Side-chain replacements in a minibinder against a bacterial immunity protein

A tyrosine on a loop, next to an aspartate, marked one edge of the binding site on the target, immunity protein 10 of a polymorphic toxin system from Gallaecimonas pentaromativorans. All structures and binding outcomes described here were computed, not measured.

Target sequence: MVGIKDFKIEKKADAGRVRVECSYTSEMLGQKIKHQITVSEVMFNKGFSLIGDMLDKHTGAFDFIEDGVEFLVDYGGPDYQPVVNILVVKGEEVASLAIPEDECRAFLATLNL

Starting binder sequence: MTFKEFKKRSRIYEPLYQKIDGKLVLTAIALVTTDEGKEYVFNLDFETGEIEAFDPNDFSKPVKDISPELLELVRKAHEEIYERLTKRLENR

Backbone model:
């Protein structure tokens, strides 16, 4: 991805939940950028399984609610470089990831879903 | 250059949500090749509406002499993406 180096995505355990961390170096800002989501194991397994299906179809958007937490995914159109956008909404709190498609496919390949 | 040709010639990335100074910031990056074969990288800040252009070989120096016509094409592409994402959030 132009202007972005060393994109990394990792799954980590977080006190009975799952944290997904993304990091990269922005060449335009000259700094390392980090963002993350933290979700239940149920939401992680369902959400990333559905992302896998979405990428296989090259289209879509979906959302669902688990225990008052919303998981929303949008996948870019055919005219643009595809990015998987994930929002996790709990009340007024919003956490997000944006994962380039190729990095998302590689991440999914590391998972036992 | 038409908007359709602009999109065909360009690598326009979907916006990245970034957390900067405790804010969720939406930015978009485009690599654009002009009719003359010159390449630029554009960054749009959706919060401010500002567009910066860079030489892909030297990100330390913003480029200032971008035609208004090219800037409008870049802005139009970013508005298209922003409108789609905004509608998605509003309809949830």
């Amino acid at each position: 991805m132009v202007g972005i180096k060393d994109f990394k995505i990792e799954k980590k355990a977080d006190a009975g939940r799952v944290r997904v961390e993304c990091s990269y170096t922005s060449e335009m800002l000259g700094q390392k950028i980090k963002h993350q989501i933290t979700v239940s194991e149920v939401m992680f397994n369902k959400g990333f399984s559905l992302i896998g299906d979405m990428l296989d179809k090259h289209t879509g958007a979906f959302d669902f609610i688990e225990d008052g937490v919303e998981f929303l995914v949008d996948y870019g159109g055919p005219d643009y470089q595809p990015v998987v956008n994930i929002l996790v909404v709990k009340g007024e709190e919003v956490a997000s990831l944006a994962i380039p498609e190729d990095e998302c496919r590689a991440f999914l390949a590391t998972l036992n879903l | 250059m038409t908007f359709k040709e602009f999109k065909k010639r360009s690598r326009i990335y979907e916006p990245l949500y970034q957390k900067i100074d405790g804010k969720l910031v939406l930015t978009a990056i485009a690599l654009v090749t002009t009719d003359e074969g010159k390449e630029y990288v554009f960054n749009l800040d959706f919060e401010t509406g500002e567009i910066e252009a860079f030489d892909p070989n030297d990100f330390s120096k913003p480029v200032k002499d971008i035609s208004p016509e090219l800037l409008e094409l870049v802005r139009k592409a970013h508005e298209e993406i922003y409108e789609r994402l905004t509608k998605r959030l509003e309809n949830r």

The 92-residue starting binder met that tyrosine, target Y80, with both helices and its first strand. Its strands also reached target V2, M28 and L87, while arginines toward its C terminus paired with target D63, E70 and D74. Each step made replacements in the incumbent, the best design up to that point, and was compared with it.

Step 1 replaced Y with V at position 17 and D with Y at position 35, for a large predicted improvement in binding. In the second strand, binder Y17 had rested on target L87 and S96; valine kept these contacts and added V94. Position 35 had no steady target contact in either form. The binder shifted, bringing its K8 backbone into a hydrogen bond with target D79 and its S10 against Y80. The compact valine may have allowed a closer fit, but neither replacement was tested alone. This design became the incumbent.

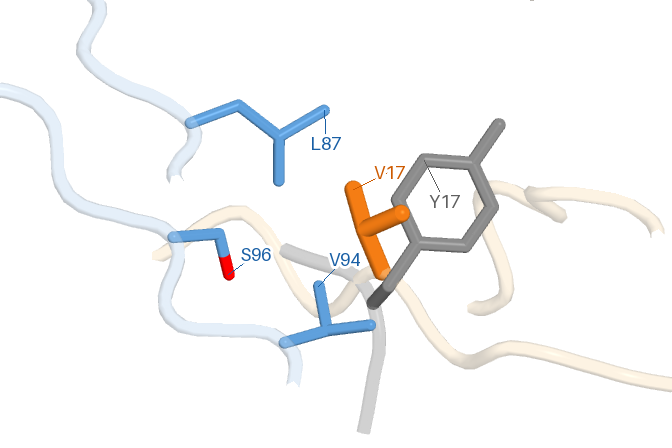
Y to V at position 17 beside target L87, V94 and S96, with the old binder laid onto the new pose (old side chain gray, new orange, target residues blue). These views use one predicted model apiece and draw its polar contacts as dashes; a bond that most other predictions lack is treated as absent in the text.

Step 2 combined E to M at position 14 with R to L at position 84, and the expected effect on affinity was detrimental. On a binder loop, E14 had touched target I4 and hydrogen-bonded to S26; methionine kept only the I4 contact. In the second helix, L84 lay against target P78 as arginine had. The lost hydrogen bond was a plausible cost, although removing a positive charge near an acidic surface may also have mattered.

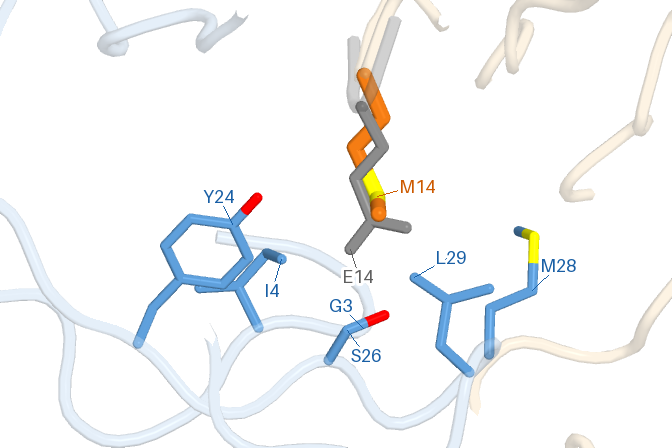
E to M at position 14, with target I4, S26 and M28.

In step 3, F to M at position 54 with R to E at position 88 was likely a major setback. No reliable complex emerged. Binder F54, in the fifth strand, had contacted target M28. Binder R88, in the second helix, had formed a salt bridge with target D74, touched L72 and hydrogen-bonded to the F62 backbone. Glutamate would be expected to repel D74, making the charge reversal the stronger suspect.

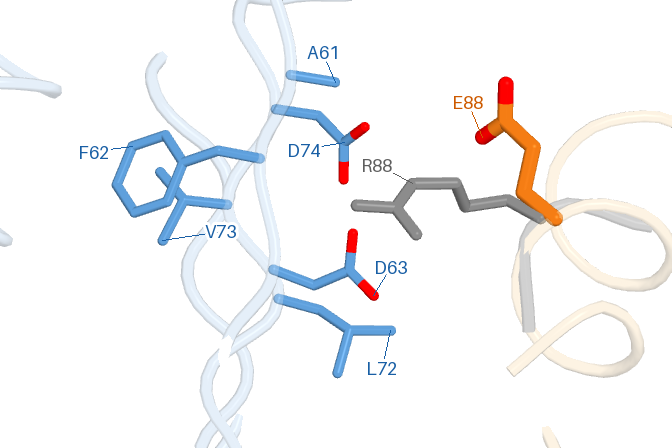
R to E at position 88, laid onto the earlier pose, with target F62, D63, L72 and D74.

For step 4, R to K at position 9 with Y to H at position 13, the prediction was a gain. Position 9, in the first helix, only grazed target Q81 before and after. In the first strand, H13 kept tyrosine's hydrogen bond to the target V2 backbone and its contact with I4, but no longer leaned on V2. Binder K8 gained a backbone hydrogen bond to target Q81, and binder L31 reached Y80. The smaller ring may have eased this adjustment, though the credit could not be divided. Both replacements entered the incumbent.

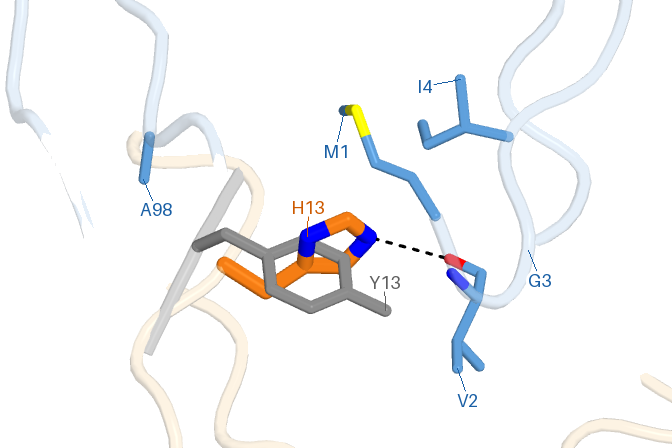
Y to H at position 13, with target V2, G3 and I4.

With P to A at position 15 and A to W at position 77, step 5 gave much lower modelled target engagement than the incumbent. The variant could not be placed with confidence. Binder P15 had lain along target S96, L97 and A98, with a backbone hydrogen bond to S96, while binder A77, in the second helix, just brushed target Y80. Alanine could have loosened the loop that proline constrained, and tryptophan could have crowded Y80.

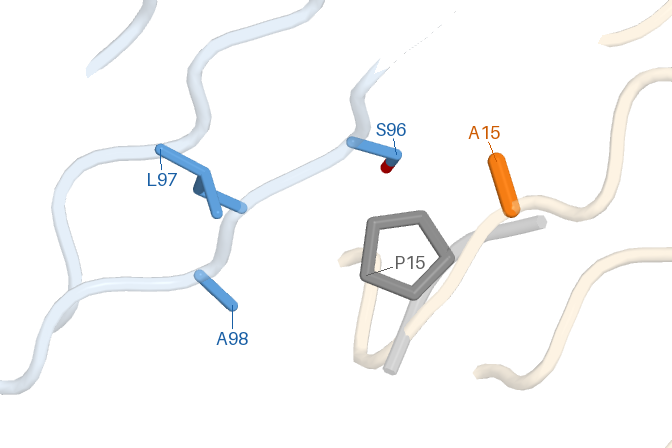
P to A at position 15, with target S96, L97 and A98.

Step 6 introduced N to W at position 43 and F to M at position 54, and a loss of binding was predicted. Both strand positions still touched target M28, but binder H13 lost its hydrogen bond to target V2, and binder E14 left I4. Reshaping the surface around M28 may have displaced that neighbouring segment. A complex still formed with M54, which supported the suspicion of E88 in step 3.

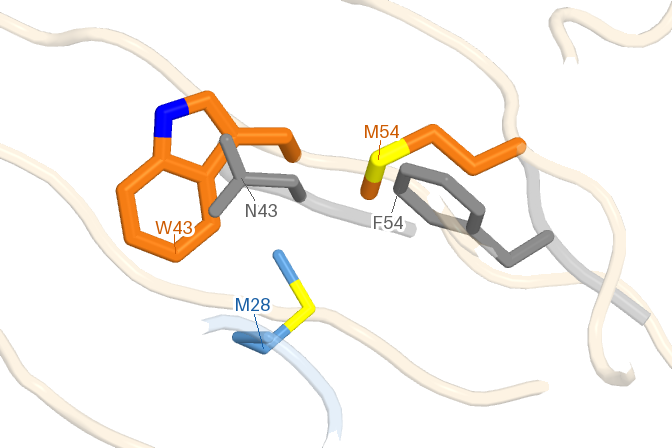
N to W at position 43 and F to M at position 54, with target M28.

Step 7 made a single replacement, S to Y at position 10, whose computed effect on affinity was severely detrimental. No dependable pose was found. In the first strand, binder S10 had sat against target Y80 and formed a backbone-to-backbone hydrogen bond with Q81. So close an approach probably left no room for an aromatic ring.

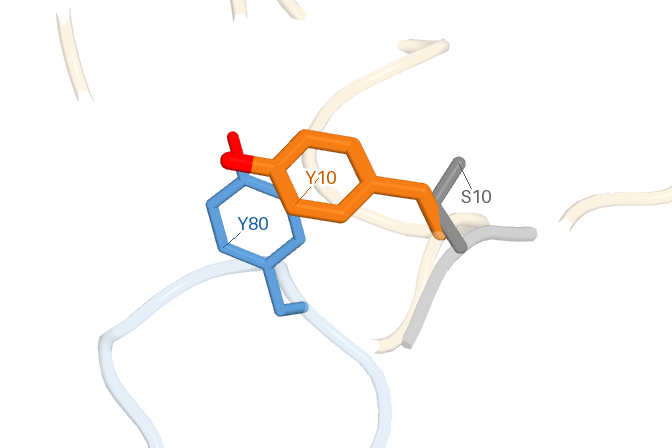
S to Y at position 10, laid onto the earlier pose, with target Y80.

In step 8, R to K at position 88 was likely neutral. Lysine kept the salt bridge and contact with target D74 but gave up arginine's contact with L72 and hydrogen bond to F62. Together with step 3, this suggested that positive charge mattered more here than arginine's particular shape. The incumbent retained R88.

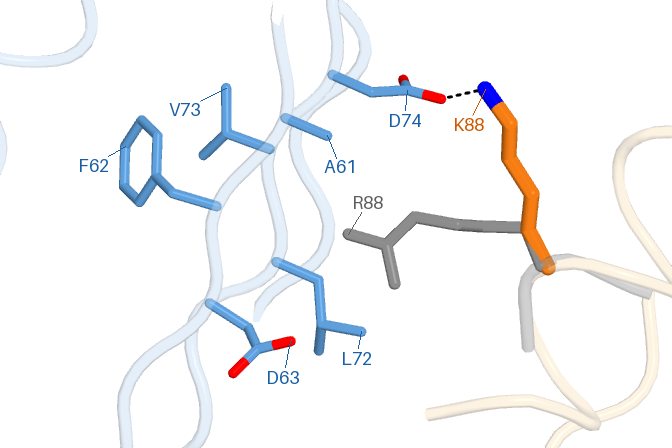
R to K at position 88, with target F62, L72 and D74.

For step 9, K to E at position 8 with A to I at position 77, the prediction was a large loss. Binder E8 kept the backbone hydrogen bond to target D79 but not the one to Q81, and binder K7 lost its salt bridge with D79. Isoleucine made fuller contact with target Y80 than alanine had, yet binder H13 and E14 lost links to target V2 and I4. A negative charge beside D79, extra bulk beside Y80, or both could have been responsible.

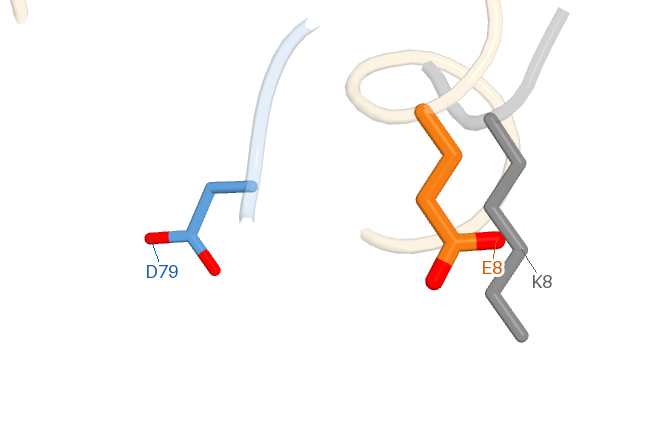
K to E at position 8, with target D79.

Step 10, P to E at position 15 with Q to L at position 18, sharply reduced modelled engagement. Proline's close fit along target S96 to A98 dwindled to a glancing contact with S96, and binder V17 also left S96. Position 18 only skimmed target V94 in either form. As in step 5, the result was consistent with a need for proline's rigid, nonpolar ring, although neither step isolated it.

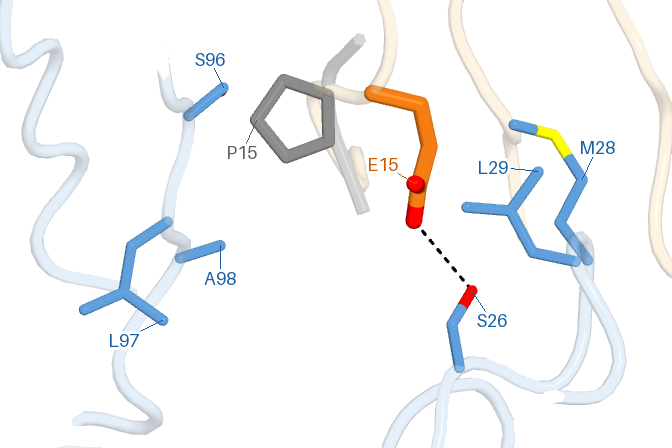
P to E at position 15, with target S96, L97 and A98.

Step 11 paired N to Q at position 43 with E to D at position 80, and no appreciable change in binding was predicted. Binder Q43 still met target M28, and binder D80, in the second helix, preserved the hydrogen bond to target Y80. Both replacements altered length while keeping the same chemistry, which apparently sufficed. Neither was carried forward.

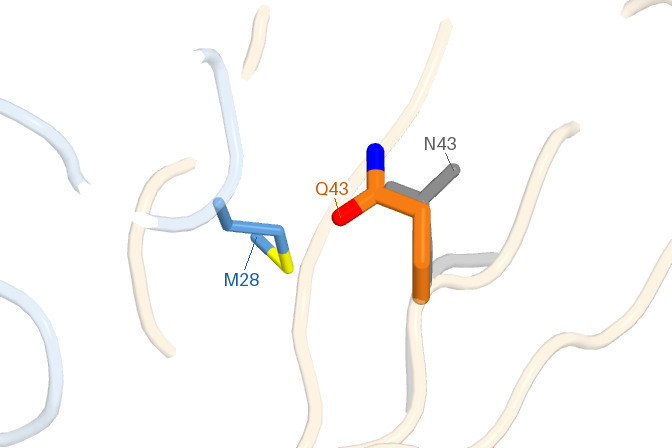
N to Q at position 43, with target M28.

In step 12, the expected effect of I to L at position 51 on affinity was beneficial. Neither side chain at this fifth-strand position made steady contact with the target, although binder R11 newly reached target Q81. The contacts did not explain the gain; a subtle change in the binder's own packing was one possibility. This design became the incumbent.

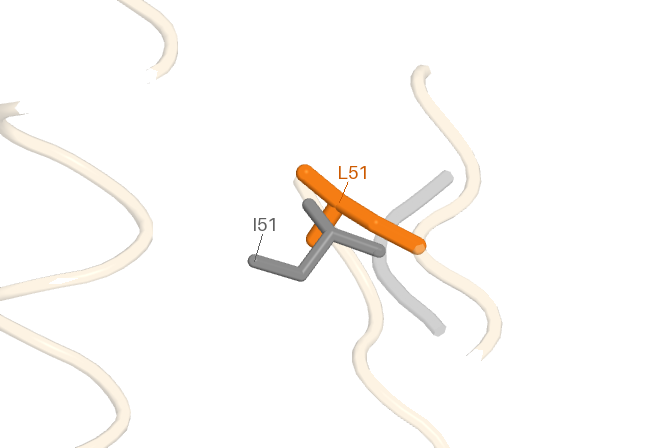
I to L at position 51, with no target residue near enough to be drawn.

Step 13, L to N at position 24 with L to F at position 89, was likely a serious setback. In the third strand, binder L24 had rested on target V89; asparagine instead hydrogen-bonded to E70. In the second helix, F89 pressed on target L72, which leucine had only grazed. The binder shifted, and its I12 lost target V83 and A98. The new contacts appeared not to compensate for the nonpolar ones given up.

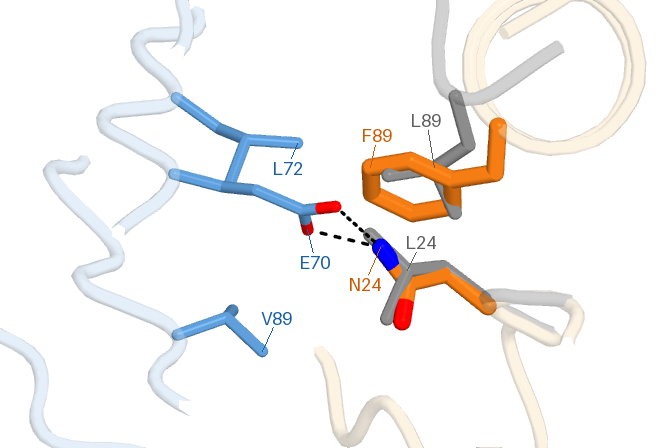
L to N at position 24 and L to F at position 89, with target E70, L72 and V89 and the old binder laid onto the new pose.

For step 14, A to M at position 30 with F to L at position 54, the prediction was a large loss. Both strand positions had touched target M28, and neither did so steadily afterwards. Hydrogen bonds from binder K8 to target Q81 and from binder H13 to target V2 also disappeared. The small alanine and flat phenylalanine may have formed a seat for M28 that the new pair could not reproduce.

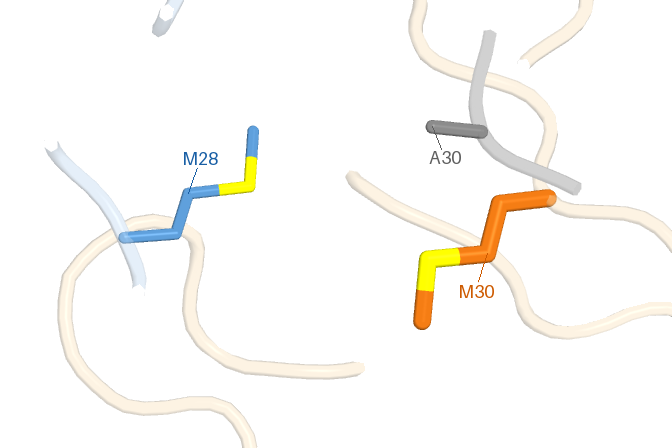
A to M at position 30, with target M28.

In step 15, I to V at position 81 lowered modelled engagement relative to the incumbent. Valine still touched target Y80 from the second helix, but binder K8 lost its hydrogen bond to target Q81 and binder I12 left V83. Removing a single carbon probably slackened the fit around Y80.

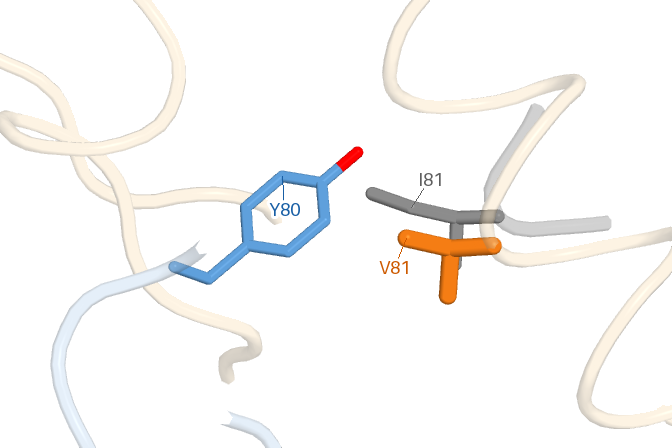
I to V at position 81, with target Y80.

Step 16 replaced F with L at position 3, with little predicted change in binding. Phenylalanine, in the first helix, had only brushed target Y80, and leucine made no steady contact. Binder K8 lost its backbone hydrogen bonds to target D79 and Q81 without evident penalty, a caution against attributing other losses to those bonds alone. The incumbent stood.

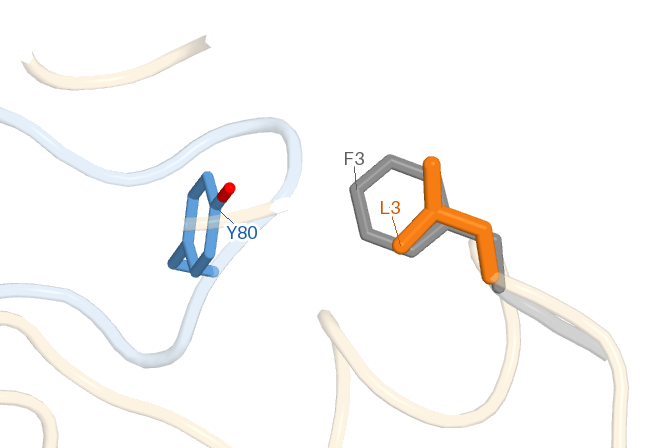
F to L at position 3, with target Y80.

In step 17, the computed effect of K to Q at position 7 on affinity was detrimental. Both side chains lay against target D79 and Y80 from the first helix, but glutamine exchanged the salt bridge with D79 for a hydrogen bond to Y80. A neutral polar group was apparently a poor substitute for positive charge beside this aspartate.

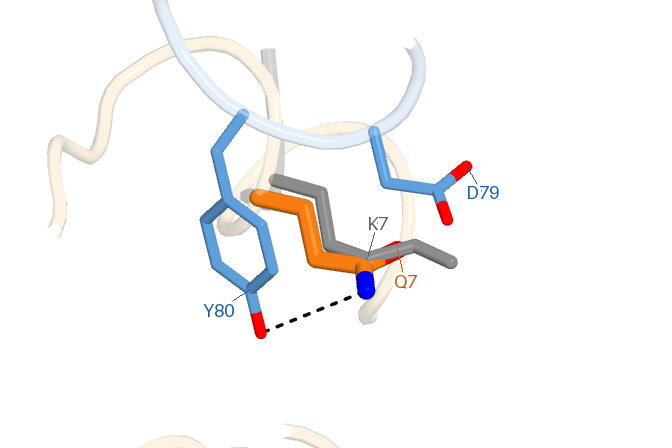
K to Q at position 7, with target D79 and Y80.

Step 18, L to V at position 16 with L to E at position 24, was likely a major setback. In the second strand, valine lost leucine's faint contact with target S96. Binder E24 abandoned target V89 and lay near the like-charged E70. The binder shifted, and its I12 again left target V83 and A98. Charge repulsion may have contributed, but the parallel with step 13 pointed to the loss of nonpolar L24 as a shared cause.

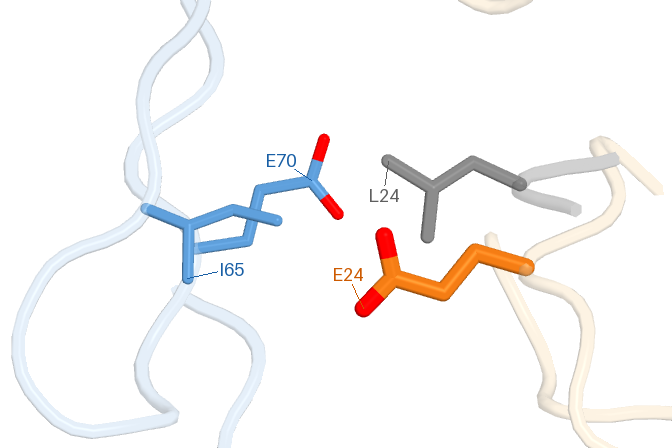
L to E at position 24, with target I65 and E70 and the old binder laid onto the new pose.

The best design overall came from step 12. It carried Y to V at position 17, D to Y at position 35, R to K at position 9, Y to H at position 13 and I to L at position 51. Its interface was modelled with confidence, and it was predicted to bind far better than the starting binder.

Final binder sequence: MTFKEFKKKSRIHEPLVQKIDGKLVLTAIALVTTYEGKEYVFNLDFETGELEAFDPNDFSKPVKDISPELLELVRKAHEEIYERLTKRLENR

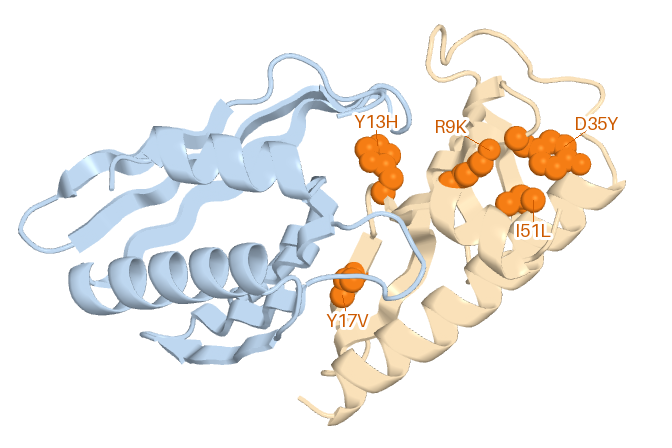
The final complex, with the target pale blue, the binder pale orange and side chains that differ from the start as orange spheres.

Against this target, the predictions favored a close fit around Y80, with a small residue at binder position 10 and isoleucine at 81, and positive charge at binder positions 7 and 88 to meet target D79 and D74. Evidence from paired replacements was less certain. It favored binder P15, V17 and L24 along the target strands bearing V89 and V94 to A98, binder A30 and F54 against target M28, and hydrogen-bonding side chains at binder positions 13 and 14 for the target V2 backbone and S26. The predictions argued against bulk at binder position 10 and possibly 77, polar groups at 24, and acidic side chains facing target E70, D74 or D79.